Substitutions in a minibinder against an OB domain-containing protein

The target was an OB domain-containing protein.

Target sequence: MEHARPRFIRDMREGEKVSVVGLVVSKSETGYVILDDGTGQATVLVPSDDVLRSIRPGEPIRVIGSVIGEGEIRSYLVQPMKGLDMELYREYMKLREKLKREKDDNQT

Starting binder: MKESKEILIEGLKNSIKELEEDKIFDKYSVDILKKGDKALIVLYDEDDYQIGIIHGDKKIINLEFDSDKYYSKEEIIKKLKEKLKELEK

Predicted complex (target, then binder):
Amino acid sequence: MEHARPRFIRDMREGEKVSVVGLVVSKSETGYVILDDGTGQATVLVPSDDVLRSIRPGEPIRVIGSVIGEGEIRSYLVQPMKGLDMELYREYMKLREKLKREKDDNQT
Amino acid sequence: MKESKEILIEGLKNSIKELEEDKIFDKYSVDILKKGDKALIVLYDEDDYQIGIIHGDKKIINLEFDSDKYYSKEEIIKKLKEKLKELEK
């Protein structure tokens, strides 16, 4: 498994390997879903038709993949996160990033 | 509930697998957030790669970690496997 950094969609950059958690807004018959994490939306190319069929709009998922363009992820793994409180996760991630930024500032 | 247990079991198994497969790092941090009846446990290696997310009902999860401490891979796997055994009984 490739090592992936947790990212908000707004902050992901082309070429990165990312872990993104969001709600499925919609899915296409052609092999992608639209994911919304509260900071933006991403087009996620799912790894197979079986994975696409397992995804339901309105449910949270965690995707691990490569950012292949602005707002686009080619996913290697899709993990269902049924029952996840998306607001709780988003607040946690915001707090974590704030605390990490404060530690980096204090090290100099 | 049965679905709540299954979600927790899946999260535990995925996190154990990621920890067992990591050949680079042997120190990990664990963040726990509790709100209402929900809990969120998020695991990172020492380079902030996200290893796994475990979430569910606070009463069912019932895992404790010190957020200021780094844990060895073995310490975390032991705790997760013990919880997994409890849930799969």
């Amino acid at each position: 498994m490739e090592h992936a950094r947790p990212r908000f969609i707004r902050d992901m950059r082309e070429g990165e390997k990312v872990s993104v958690v969001g709600l499925v807004v919609s899915k296409s018959e052609t092999g992608y879903v639209i994911l919304d994490d509260g900071t933006g939306q991403a087009t996620v190319l799912v790894p197979s038709d079986d994975v696409l069929r397992s995804i339901r709009p309105g449910e949270p998922i965690r995707v691990i993949g490569s950012v292949i363009g602005e707002g686009e992820i080619r996913s290697y793994l899709v993990q269902p996160m049924k029952g996840l409180d998306m607001e709780l996760y988003r607040e946690y991630m915001k707090l974590r990033e704030k605390l990490k930024r404060e530690k980096d500032d204090n090290q100099t | 509930m049965k679905e709540s247990k299954e979600i927790l079991i899946e999260g535990l198994k995925n996190s154990i697998k990621e920890l067992e497969e990591d050949k680079i790092f042997d120190k990990y941090s664990v963040d726990i957030l509790k709100k209402g009846d929900k809990a969120l446990i998020v695991l990172y290696d020492e380079d902030d790669y996200q290893i796994g997310i475990i979430h569910g009902d606070k009463k069912i999860i019932n895992l404790e970690f010190d957020s200021d401490k780094y844990y060895s891979k073995e310490e975390i796997i032991k705790k997760l496997k013990e919880k997994l055994k409890e849930l799969e009984k």

All structures and binding effects described here were computed, not measured.

The first round made L40M in the binder's second strand, and the predicted hold was neither tighter nor looser than that of the template, meaning the best design so far. Leu40 had rested against target Tyr89 and Tyr92, whereas methionine touched Leu84 and Tyr89. One hydrophobic contact apparently paid for another, and leucine stayed.

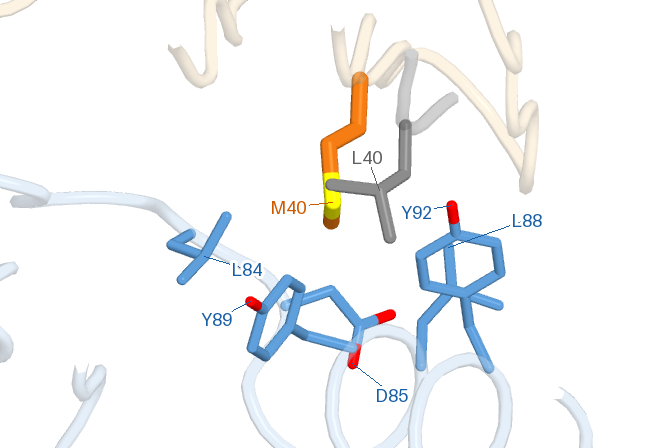
L40M near target Leu84, Tyr89 and Tyr92, with the old side chain gray, the new one orange and target residues blue. Only one of the repeated predictions is pictured each time, with dashes for its possible hydrogen bonds; the discussion ignores those that don't recur across predictions.

The Y44F variant, on the same strand, paralleled the template in predicted binding and was not kept. Removing the hydroxyl cost hydrogen bonds to target Tyr92 and Arg96, but the ring still lay against both and against Pro6. This suggested that the ring mattered more than its hydroxyl.

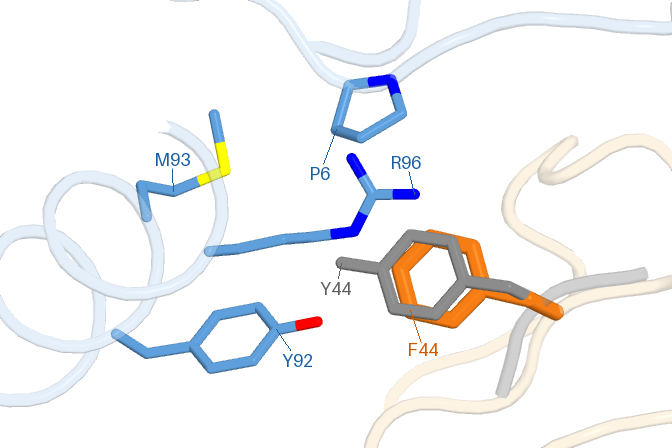
Y44F beside target Pro6, Tyr92 and Arg96.

With H55K, in the third strand, the modelled interface was far worse than the template's. His55 had nestled against target Met81 and Leu84 and hydrogen-bonded to the backbone of Lys82 and Leu84. The lysine variant could not be placed reliably, so its contacts were unknown. A flexible, charged chain may have been a poor substitute for the compact ring.

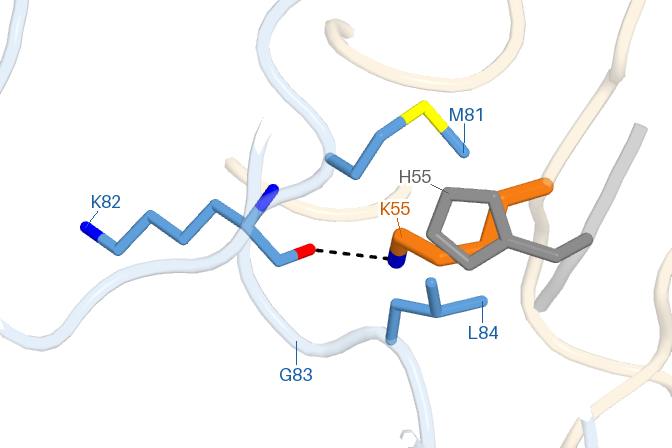
H55K with target Met81, Lys82, Gly83 and Leu84.

When Q50E was made in a binder loop, the template remained the better predicted binder. Gln50 had hydrogen-bonded to target Ala4, Ser19, Arg62 and Tyr89. Glutamate kept the Ser19 bond and formed a salt bridge with Arg62, but lost Ala4 and Tyr89. An amide can both donate and accept hydrogen bonds, which probably suited this network better than a charge did.

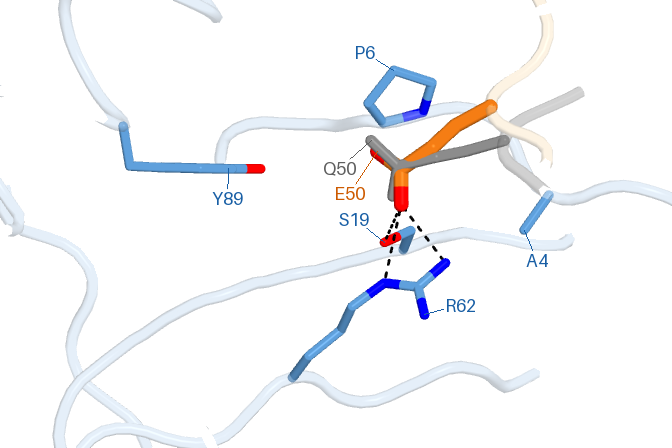
Q50E among target Ala4, Ser19, Arg62 and Tyr89.

Making F25I, in another loop, left predicted binding about where it was, and the template stood. Phe25 had leaned on target His3. Isoleucine only grazed it, and binder Ile24 lost its own contact there, so this packing seemed to contribute little.

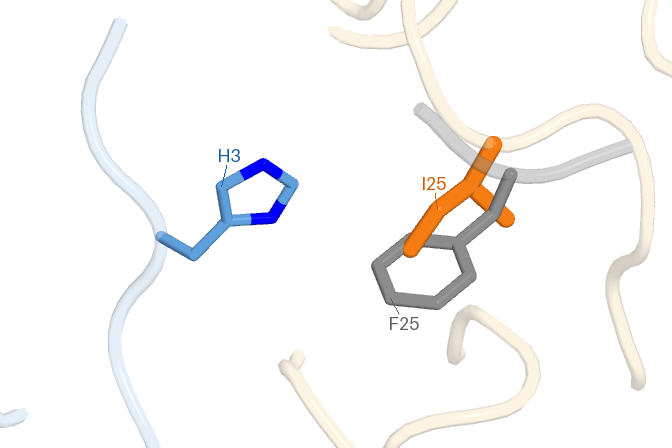
F25I near target His3.

Once the binder carried L33F, in its first strand, its predicted affinity rose. Leu33 had covered Leu88 and Tyr92 on a target helix. Phenylalanine kept both and reached Glu91 and Leu95 too, while binder Asn14 picked up target Gln79. The broader ring plausibly buried more of the helix face, and this variant became the template.

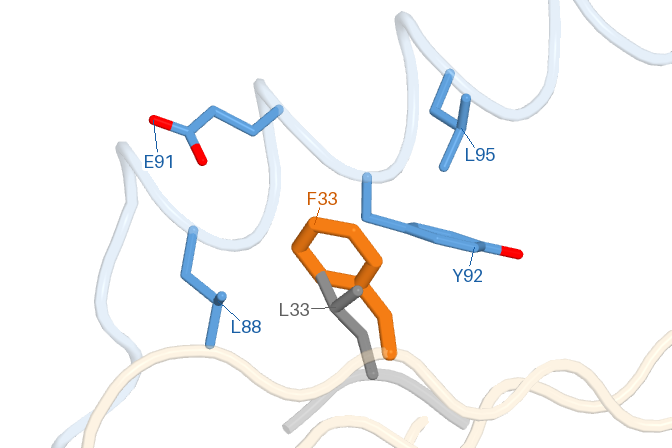
L33F against target Leu88, Glu91, Tyr92 and Leu95.

The next substitution was I51V, in the third strand, and the modelled hold was essentially unchanged. Both side chains merely brushed target Arg62. A new salt bridge from binder Glu18 to that arginine brought no evident benefit, and isoleucine stayed.

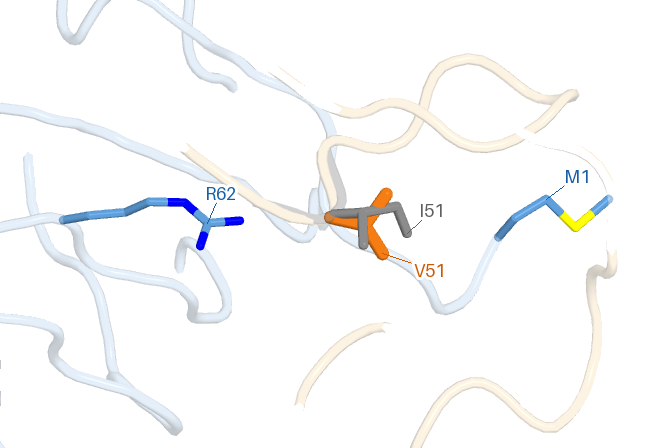
I51V near target Met1 and Arg62.

The Y49E loop variant outperformed the template in predicted binding and replaced it. Tyr49 had lain along target His3, Ala4 and Arg5, while glutamate touched only the first two. Binder Asp47 now formed a salt bridge with Arg5, and binder Glu18 and Ile51 engaged His3. The gain may therefore have come through other residues once the bulky ring was gone.

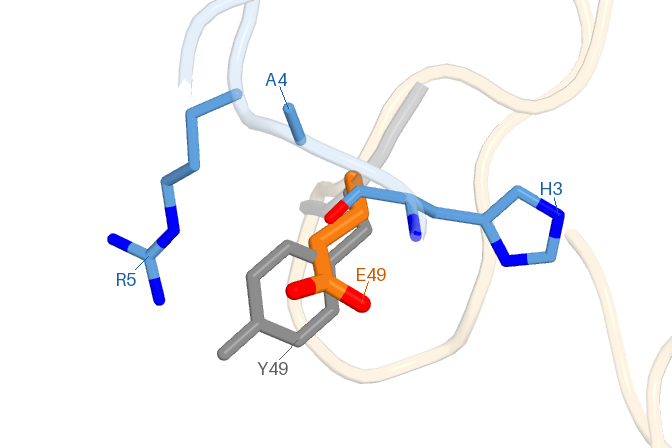
Y49E alongside target His3, Ala4 and Arg5.

For E49D, the computed interface was worse than the new template's. The shorter acid made its own salt bridge to target Arg5, but binder Asp47 lost its bridge, and binder Glu18 lost its hydrogen bond to target His3. Aspartate perhaps competed with a neighbor that glutamate had left free to bind.

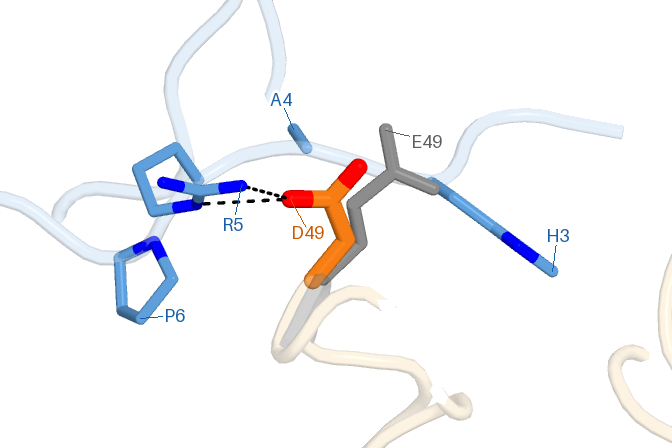
E49D with target His3, Ala4, Arg5 and Pro6.

With D48G in the same loop, the template was expected to remain the stronger binder. Asp48 had formed salt bridges with Arg96 and Lys100 on the target helix. Glycine offered only a backbone hydrogen bond to target Arg5, and binder Asp47 lost its bridge too. Missing charge and a floppier loop could both have contributed.

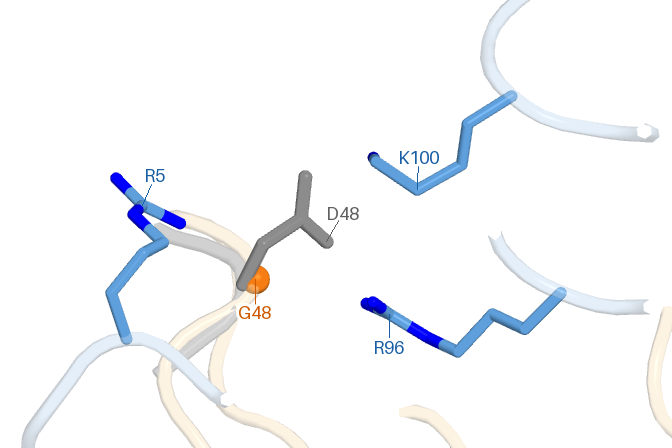
D48G near target Arg5, Arg96 and Lys100.

On making E21N in the binder's first helix, predicted binding stayed put, as did the template. Glu21 had scarcely reached target Met1, and asparagine found no lasting partner, so there was apparently little to lose.

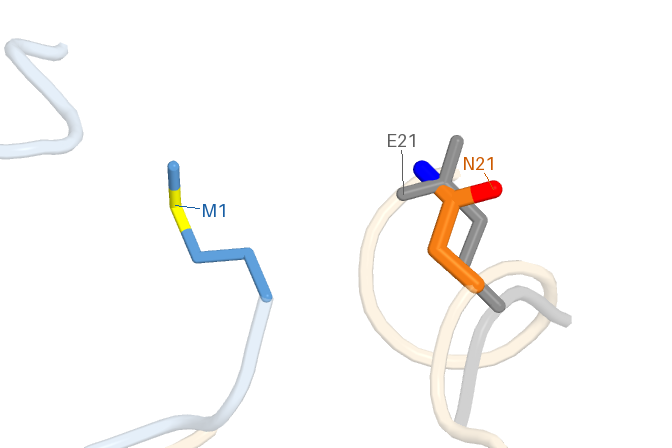
E21N near target Met1.

When the binder carried D48E, its computed affinity held steady. Glutamate preserved the salt bridges to target Arg96 and Lys100, suggesting that charge mattered more here than exact length. The template kept aspartate.

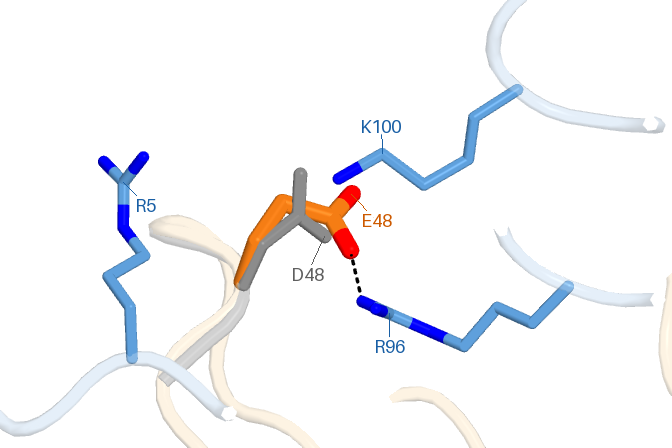
D48E with target Arg5, Arg96 and Lys100.

The next round made D31I in the first strand, and the predicted hold loosened. In the template, Asp31 hydrogen-bonded to target Tyr92 and formed a salt bridge with Arg96. Isoleucine still touched Tyr92 but could make neither polar interaction, which likely explained the loss.

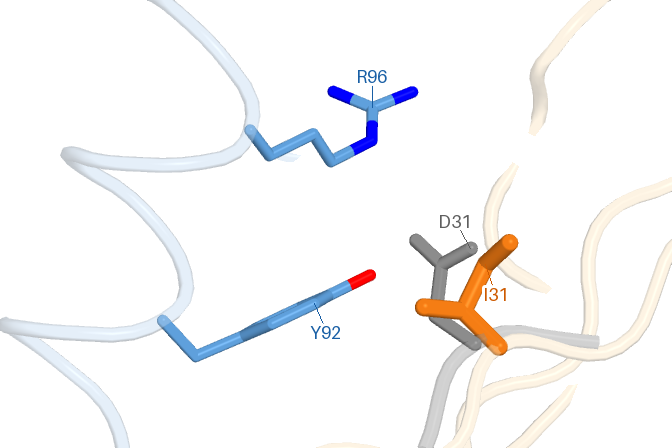
D31I beside target Tyr92 and Arg96.

The D22E loop variant matched the template in modelled binding and was set aside. Simple contact with target His3 became a hydrogen bond. Such bonds must compete with water, which may be why this one added nothing evident.

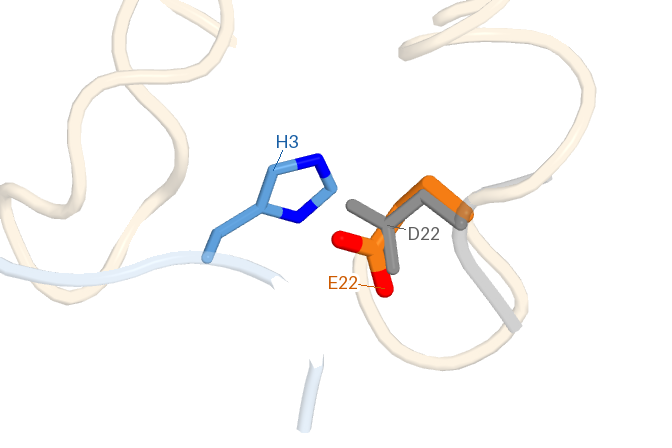
D22E beside target His3.

With A39L, in the second strand, the predicted interface was better, and the variant became the template. Ala39 had only skimmed target Leu88, and leucine made no consistent target contact, so direct contacts did not explain the gain. Neighboring binder Lys38, however, newly touched Leu88 and formed a salt bridge with target Asp85, hinting at an indirect effect on the strand's position.

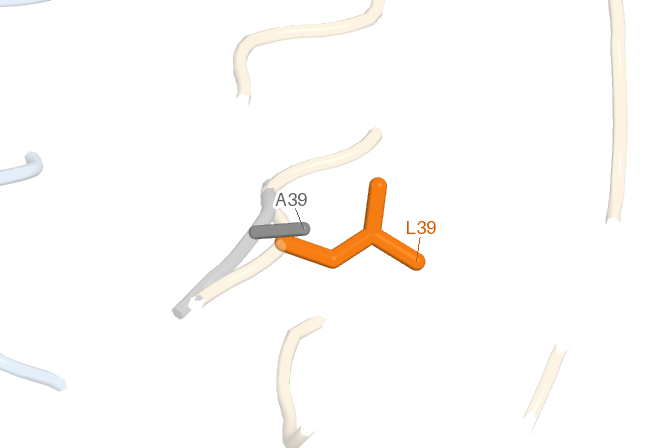
A39L, with no target residue close enough to be drawn.

When H55D went ahead, the template was by far the better predicted binder. Aspartate touched target Leu84 and hydrogen-bonded to the backbone of Asp85, but gave up histidine's contacts with Met81, Gly83 and the Lys82 backbone. Both charges had now fared badly here, pointing to a need for histidine's combination of shape and hydrogen bonding.

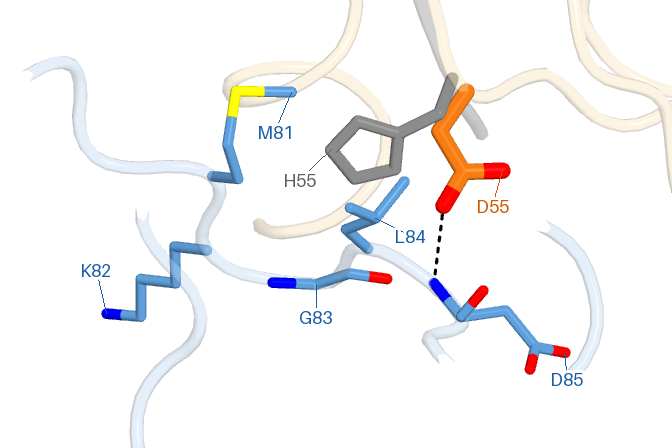
H55D with target Met81 through Asp85.

Making V42F in the second strand sent predicted binding sharply down. Val42 had sat against target Tyr92, and phenylalanine added Tyr89. Yet binder Asp31 lost its bridge to target Arg96, and binder Phe33 and Leu40 lost target Leu95 and Tyr92, respectively. The large ring probably wedged its neighbors away from the helix.

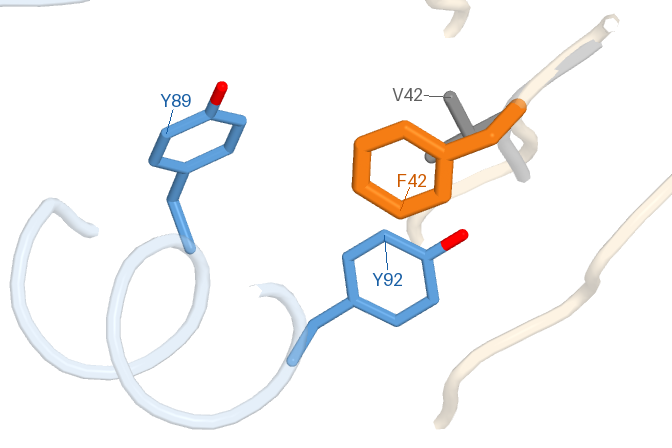
V42F against target Tyr89 and Tyr92.

With the binder carrying D48N, its expected affinity fell, and aspartate stayed. Asparagine still reached target Arg96 and Lys100, but through hydrogen bonds in place of salt bridges. Taken with the glycine and glutamate results, this argued that the position needed a negative charge.

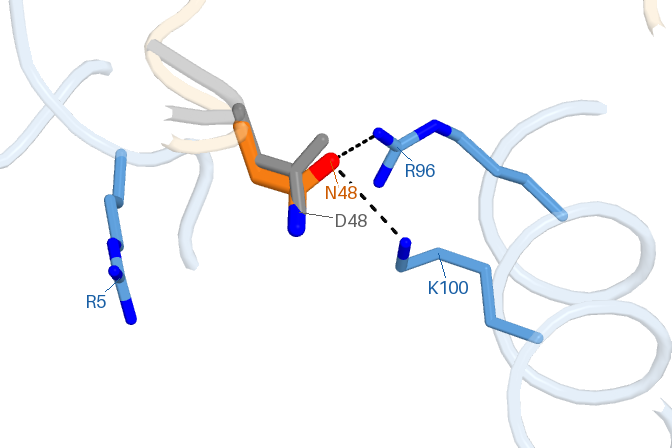
D48N near target Arg5, Arg96 and Lys100.

The best design carried L33F/A39L/Y49E. Its interface was modelled with confidence, and it was predicted to bind far better than the starting binder.

Final sequence: MKESKEILIEGLKNSIKELEEDKIFDKYSVDIFKKGDKLLIVLYDEDDEQIGIIHGDKKIINLEFDSDKYYSKEEIIKKLKEKLKELEK

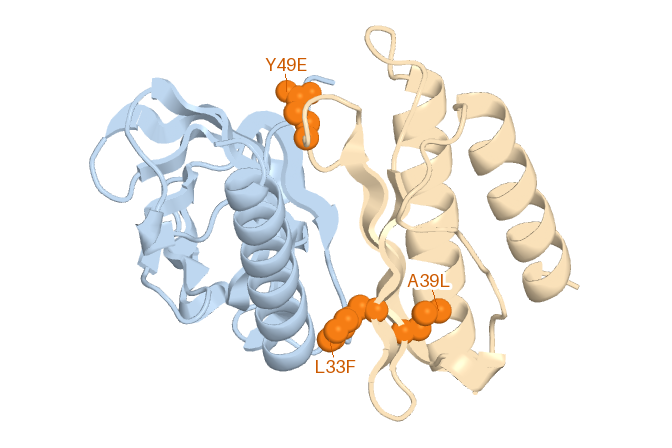
The whole final complex, with the target pale blue, the binder pale orange and side chains that differ from the start as orange spheres.

Against the target helix, the predictions favored a binder with a broad aromatic side chain at position 33, a small hydrophobic one at 42 and acids at 31 and 48, facing target Arg96 and Lys100. Leucine or methionine served at 40, and tyrosine or phenylalanine at 44. Elsewhere they favored His55 against the target loop around Met81, Gln50 for its hydrogen-bond network, and Glu49 and Leu39, both of which seemed to help through other binder residues.

The predictions disfavored bulk at binder position 42, lysine or aspartate at 55, glutamate at 50, aspartate in place of Glu49, and loss of the negative charge at 31 or 48. The substitutions tried at the lightly engaged positions 21, 22, 25 and 51 made little predicted difference.